The nanobody under review covered a largely helical face of the dimerisation/phosphoacceptor domain of a histidine kinase from unclassified Chloroflexota. That surface combined exposed hydrophobic side chains with polar and charged neighbours. All structures and outcomes described here are unverified predictions from a structural model.

Target: MPDLHDIIELVTHKTAGRIEEEATADSENLDKISHDIRSSVNIIVGYTQLMLDQTTGKINARQRQALRDILKSSTRLHDLTDAVIRRLDAISGKKQ

Starting nanobody: EVQLQASGGGLVQAGGSLRLSCAASGRTYGFLFTAWFRQAPGKEREFVTAIDWNGNPLSYTDSVKGRFTISRDNAKNTVYLEMNSLKPEDTAVYYCATYQLIRQPLTGRSEVKSYWGQGTQVTVSS

Co-folded model of the target and the binder:
Amino acid sequence: MPDLHDIIELVTHKTAGRIEEEATADSENLDKISHDIRSSVNIIVGYTQLMLDQTTGKINARQRQALRDILKSSTRLHDLTDAVIRRLDAISGKKQ
Amino acid sequence: EVQLQASGGGLVQAGGSLRLSCAASGRTYGFLFTAWFRQAPGKEREFVTAIDWNGNPLSYTDSVKGRFTISRDNAKNTVYLEMNSLKPEDTAVYYCATYQLIRQPLTGRSEVKSYWGQGTQVTVSS
Repeated sequence: MPDLHDIIELVTHKTAGRIEEEATADSENLDKISHDIRSSVNIIVGYTQLMLDQTTGKINARQRQALRDILKSSTRLHDLTDAVIRRLDAISGKKQ
Repeated sequence: EVQLQASGGGLVQAGGSLRLSCAASGRTYGFLFTAWFRQAPGKEREFVTAIDWNGNPLSYTDSVKGRFTISRDNAKNTVYLEMNSLKPEDTAVYYCATYQLIRQPLTGRSEVKSYWGQGTQVTVSS
């Protein structure tokens, strides 16, 4: 007949196993979210630069400056996203 | 540091087909997208189409929709422009360009840098 210590040990092992499973799923979800954020930011940067290259001489100075501001903000967002991803990799125990 | 070689142009009759290639060498990983532009004599350079790093086309200019297809072979670091149902108004020098985010070492900030290939001539006779 299992004693109380054996029951506590079994519950502890089951709980630890579930915590590990949730942490693994969270890590996979964070990787997907990070990839999707990076892809979305790259699309914004790319289209903004492409608009700047297509519209030389066809947009006014105010419109051109707005595109430059968008480009600056989106490239900064790209850098911040990379910094967050590197931080998350360090927290999760980076793999080689 | 990136070098682009555009090739595959030539003389073709109207209704014919050509495939242009934009081969990249040097630092080719991490590009945002690759675009094709064209310039006819006496006209401004115009955008034709672009493809992102994942192989998704971004857009086609209206005059080539349904006739031109952009694609990417990452193993060869090459972007293709398949041109079908060619018309005399497609006659131009075709240029490829790639865009990459480069982190500036002094500031740590990323900036977009573009790399342009030499053009390849496409001539469509009627």

Numbering runs sequentially along each chain, not by an antibody scheme. Edited positions always belong to the binder, and the parent sequence is the best design up to that point.

The first variant carried Y to L at position 99, L to M at 101, R to L at 103 and R to I at 109. Predicted affinity worsened sharply. In the parent, CDR3 residue Y99 had lain against target Q49 and hydrogen-bonded to D53, a bond leucine cannot make. The variant could not be placed reliably, leaving the cause uncertain.

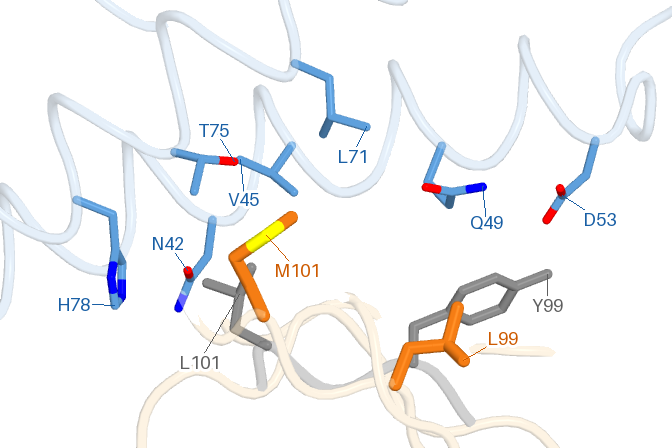
Y to L at 99 and L to M at 101 near target Q49, D53 and H78, with old side chains gray, new ones orange and target residues blue. Each close-up shows one of several predicted models, with close polar atoms joined by dashes; some don't hold up in repeat predictions, and the text doesn't count them.

With L to I at position 58, Y to K at 99 and R to N at 103, the binder was expected to grip more loosely than the parent sequence. CDR2 residue L58 had rested on target Y47. Removing the binder's arginine near target R86 might have eased repulsion, but no dependable pose emerged to show it.

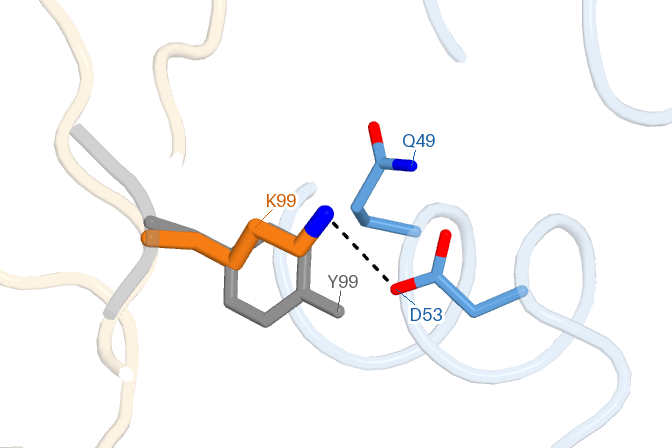
Y to K at 99 beside target Q49 and D53.

In the model, A to L at position 50, R to I at 103, S to Y at 110 and V to L at 112 left the binder much worse at binding. Binder S110 had hydrogen-bonded to target D79, and V112 had touched Q49. Larger side chains may have crowded these sites, though the binding mode was unresolved.

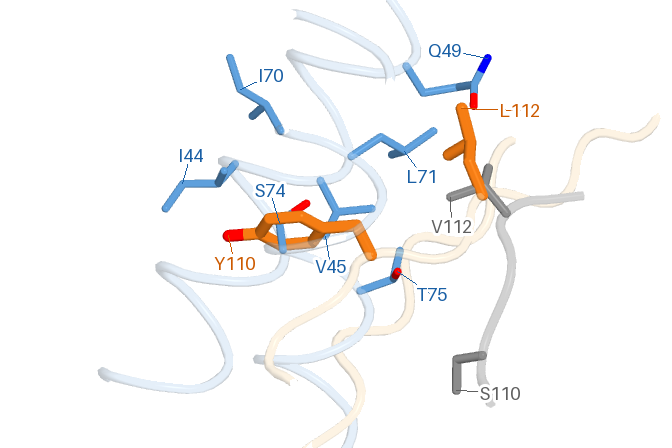
S to Y at 110 and V to L at 112, overlaid on the parent pose near target Q49, L71 and T75.

Combining L to M at position 32, F to T at 33, L to H at 101 and V to T at 112 gave a large predicted loss. All had been hydrophobic contacts, with the CDR1 pair covering target N42, V45, G46 and L50. Added polarity plausibly weakened that cover, but no convincing complex was found.

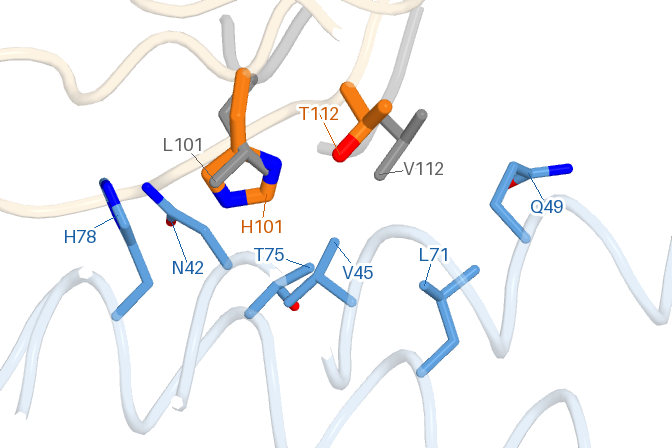
L to H at 101 and V to T at 112, overlaid on the parent pose near target V45, Q49 and H78.

F to W at position 33, Y to F at 99, L to F at 101 and S to Q at 110 were together predicted to reduce affinity. The edits added bulk where the binder had met target G46, H78 and D79, and removed the hydroxyl facing D53. Their new contacts could not be established.

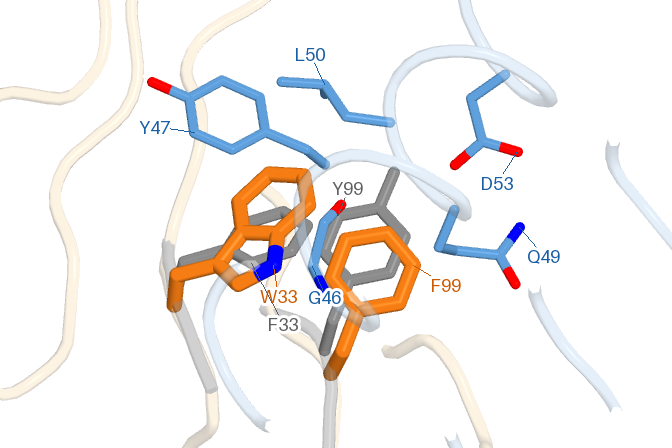
F to W at 33 and Y to F at 99, overlaid on the parent pose near target G46, L50 and D53.

The binder was next modified by G to N at position 30, F to I at 33, I to L at 102 and S to T at 114, and its predicted affinity rose. Binder I33 met target G46 and Y47, where phenylalanine had met G46 and L50. Binder L32 also reached G46, framework F37 settled against target L50 and Q54, and Y99 now lay on Q49 and L50. Isoleucine may have let the surfaces nest more closely, although its effect was not isolated; the other edited residues had little or no target contact. This variant became the parent sequence.

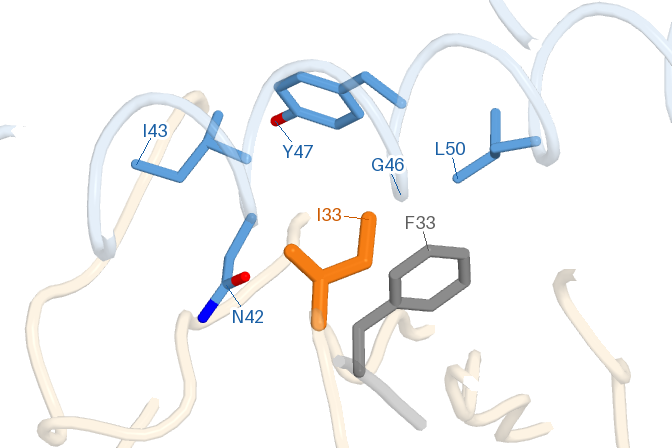
F to I at 33 beside target G46, Y47 and L50.

Then came L to E at position 32, I to N at 33 and Y to A at 99. Computed affinity worsened greatly, and the pose became uncertain. Polar groups probably suited the patch around target V45 and G46 poorly, while alanine offered little to cover L50.

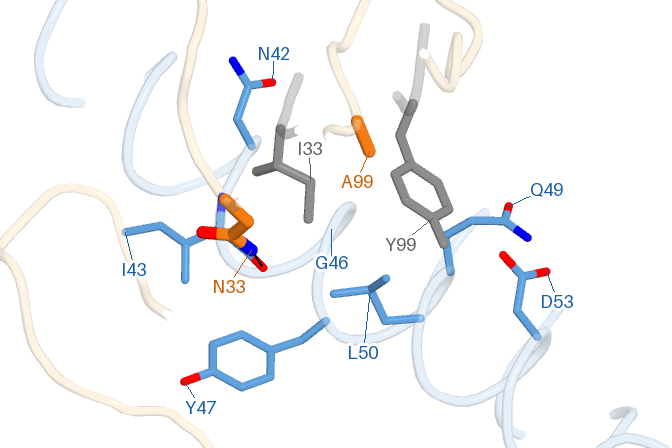
I to N at 33 and Y to A at 99 near target G46, Y47 and L50.

Once W to A at position 53, N to D at 54 and E to S at 111 were made, the binder was expected to grip more tightly. Binder D54 kept asparagine's hydrogen bonds to target H35 and S39 and additionally lay against H35. A carboxylate may be the better acceptor there, but the other edits, despite lacking steady target contacts, could have contributed. This became the parent sequence.

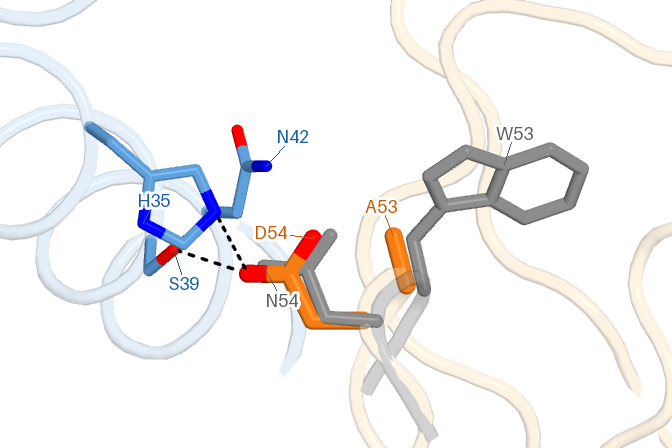
N to D at 54 and W to A at 53 near target H35 and S39.

F to N at position 31, L to Y at 32, A to V at 35 and Y to K at 99 appeared to leave the modelled binder far worse at binding. The edits put a bulky ring where leucine had fitted against target V45, and a charge beside L50. Either could have interfered, but no trustworthy pose was available.

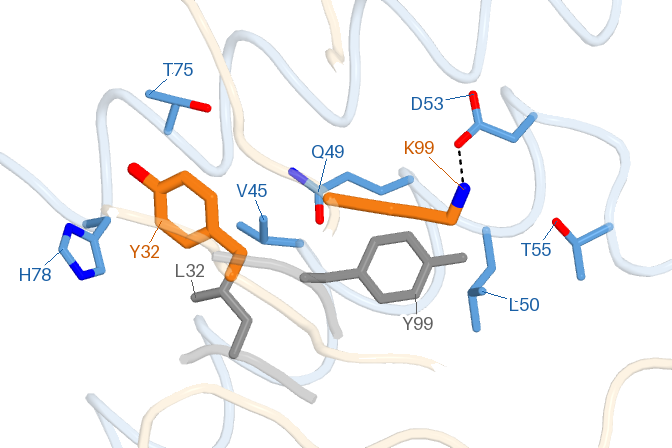
L to Y at 32 and Y to K at 99 near target V45, Q49 and L50.

The variant with L to N at position 32, L to F at 58, Y to I at 99 and V to D at 112 showed a large predicted loss. Each original residue had pressed against the target's helix between N42 and L50. Burying asparagine and aspartate there may have been costly, though their placement was unresolved.

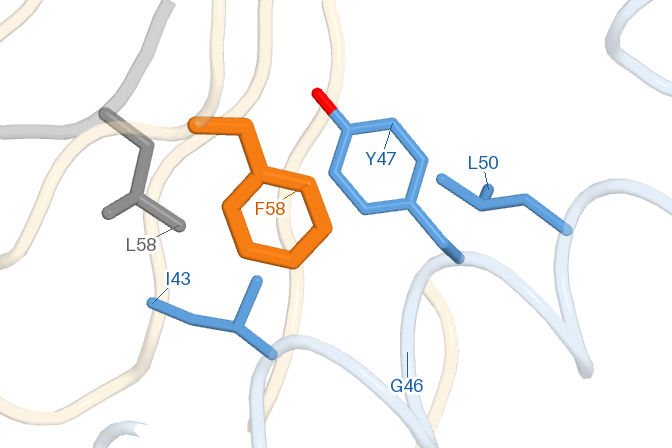
L to F at 58 beside target I43 and Y47.

Relative to the parent, L to H at position 32, D to H at 54, Y to V at 99 and T to N at 114 were predicted to reduce affinity greatly. Binder H32 hydrogen-bonded to target N42 but left V45 and G46, and H54 kept the bond to target H35 but lost S39. Binder N114 gained a bond to target D53, yet the new polar contacts apparently did not compensate.

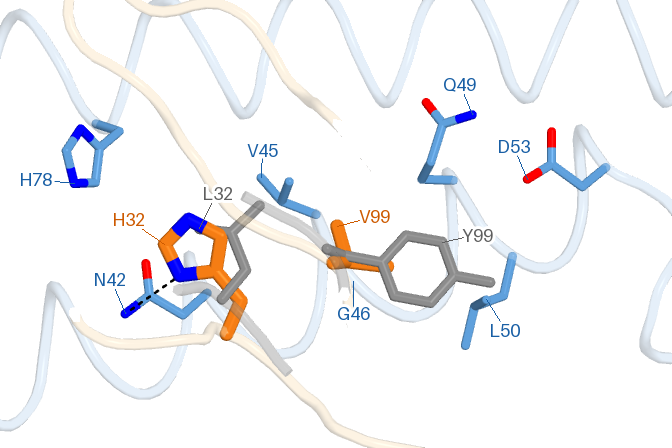
Y to V at 99 and L to H at 32 near target N42, V45 and Q49.

Through I to F at position 33, D to N at 54, S to E at 111 and K to Y at 113, predicted affinity fell steeply. Apart from the tyrosine, these restored starting residues, including those facing target G46 and H35. That was consistent with the earlier replacements mattering, but the tyrosine and an unsettled pose clouded the inference.

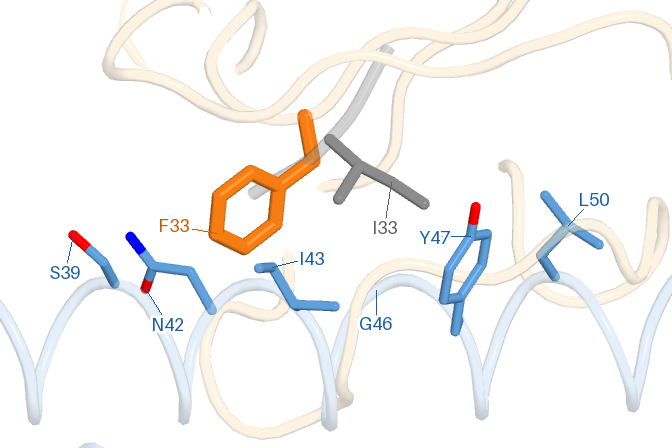
I to F at 33, overlaid on the parent pose near target G46 and Y47.

The next edits were F to Y at position 31, D to T at 54 and R to Y at 103. Modelled affinity worsened. Binder T54 no longer engaged target H35 or S39, and Y103 lost the salt bridge that arginine had by then formed with target D79. Position 31 still only grazed target N42, so the lost polar anchors were the likelier cause.

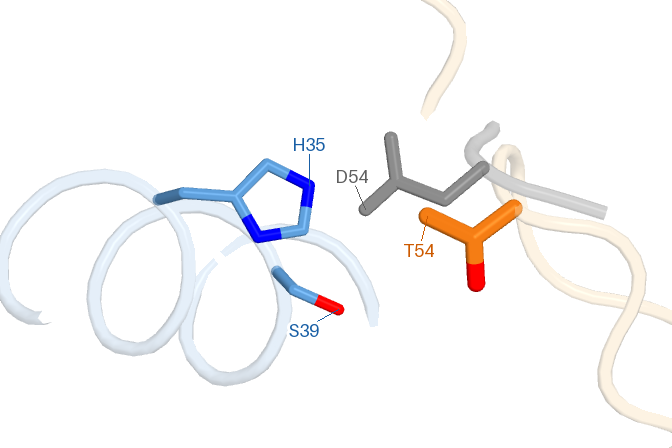
D to T at 54 beside target H35 and S39.

With L to Q at position 32, A to W at 50, L to R at 58 and S to M at 59, the expected grip was much looser. Binder W50 spread across target I43, G46 and Y47, but Q32 disengaged and M59 lost serine's hydrogen bond to Y47. The salt bridge from framework E44 to target K58 also vanished, suggesting that the added bulk disturbed the wider fit.

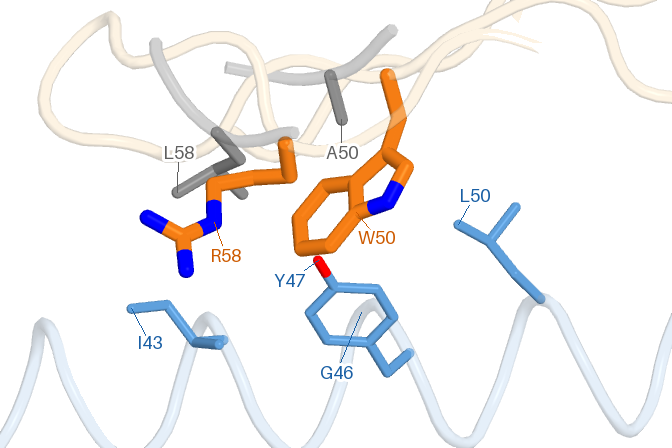
A to W at 50 and L to R at 58 near target I43 and Y47.

In the model, L to I at position 58, Y to P at 99, L to G at 101 and S to L at 111 left binding far weaker. Binder I58 and P99 retained their predecessors' partners, whereas G101 lost target H78. Proline and glycine may also have altered CDR3's shape and flexibility.

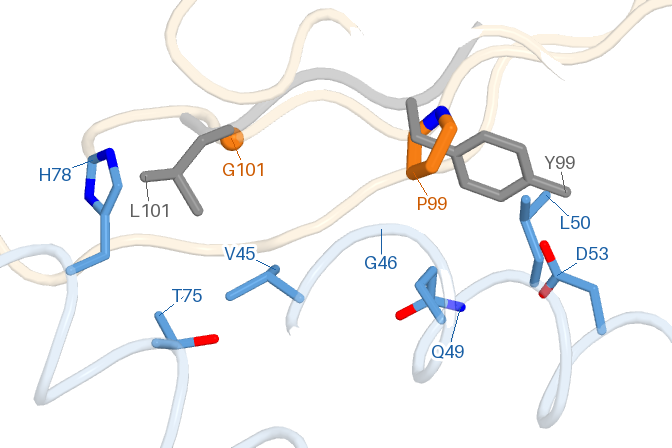
Y to P at 99 and L to G at 101 near target Q49, L50 and H78.

I to V at position 33, D to T at 52, L to K at 101 and S to N at 110 brought a large predicted loss. Binder K101 formed a salt bridge with target D79, and N110 added hydrogen bonds to T75. However, the pose shifted: binder V33 lost target Y47, L32 left N42 and G46, and F37 left L50. The central packing seemingly mattered more than these peripheral gains.

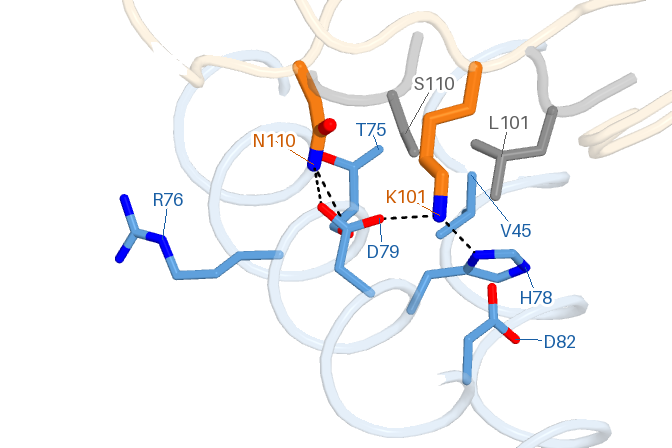
L to K at 101 and S to N at 110 near target T75, H78 and D79.

S to V at position 59, Y to G at 99, S to G at 110 and T to Y at 114 were predicted to reduce affinity. Binder Y114 took over the contacts with target Q49 and L50 that G99 gave up, and hydrogen-bonded to the G46 backbone. The bonds from the binder's serines to target Y47 and D79 were lost, perhaps outweighing that replacement.

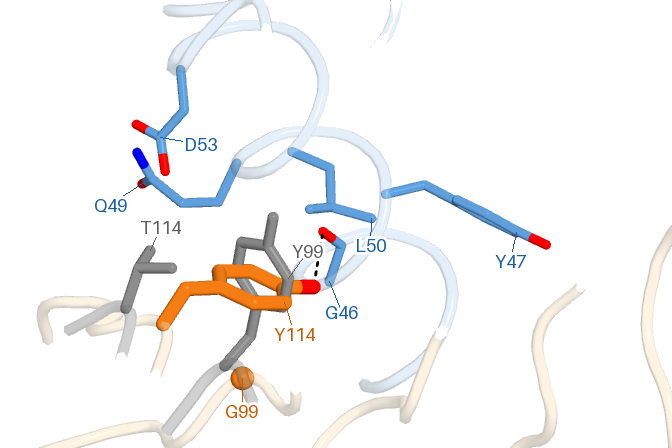
T to Y at 114 and Y to G at 99 near target G46, Q49 and L50.

The best design therefore combined G to N at position 30, F to I at 33, W to A at 53, N to D at 54, I to L at 102, E to S at 111 and S to T at 114. Its predicted binding was far better than the starting nanobody's, with moderate confidence in the interface.

Final sequence: EVQLQASGGGLVQAGGSLRLSCAASGRTYNFLITAWFRQAPGKEREFVTAIDADGNPLSYTDSVKGRFTISRDNAKNTVYLEMNSLKPEDTAVYYCATYQLLRQPLTGRSSVKTYWGQGTQVTVSS

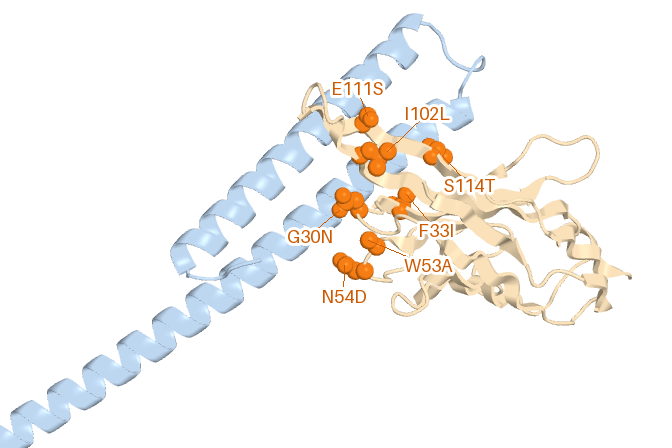
The final complex, with the target pale blue, the binder pale orange and side chains differing from the start as orange spheres.

The predictions favored close hydrophobic cover of the target's I43 to L50 stretch. Binder L32 and I33 supplied medium-sized aliphatic side chains over target G46, while small A50 and L58 met Y47. Binder F37, F47 and Y99 supplied aromatic rings around target L50, with V112 on Q49 and L101 on H78. Around this core, the model favored an acid at binder position 54 for target H35 and S39, serine at 59 for Y47, R103 and S110 for D79, and E44 for K58.

The predictions argued against polar replacements at binder position 32, extra bulk at 33 or 50, replacing Y99, and trading central packing for peripheral bonds. Because every variant combined several edits, these single-position preferences remain inferences.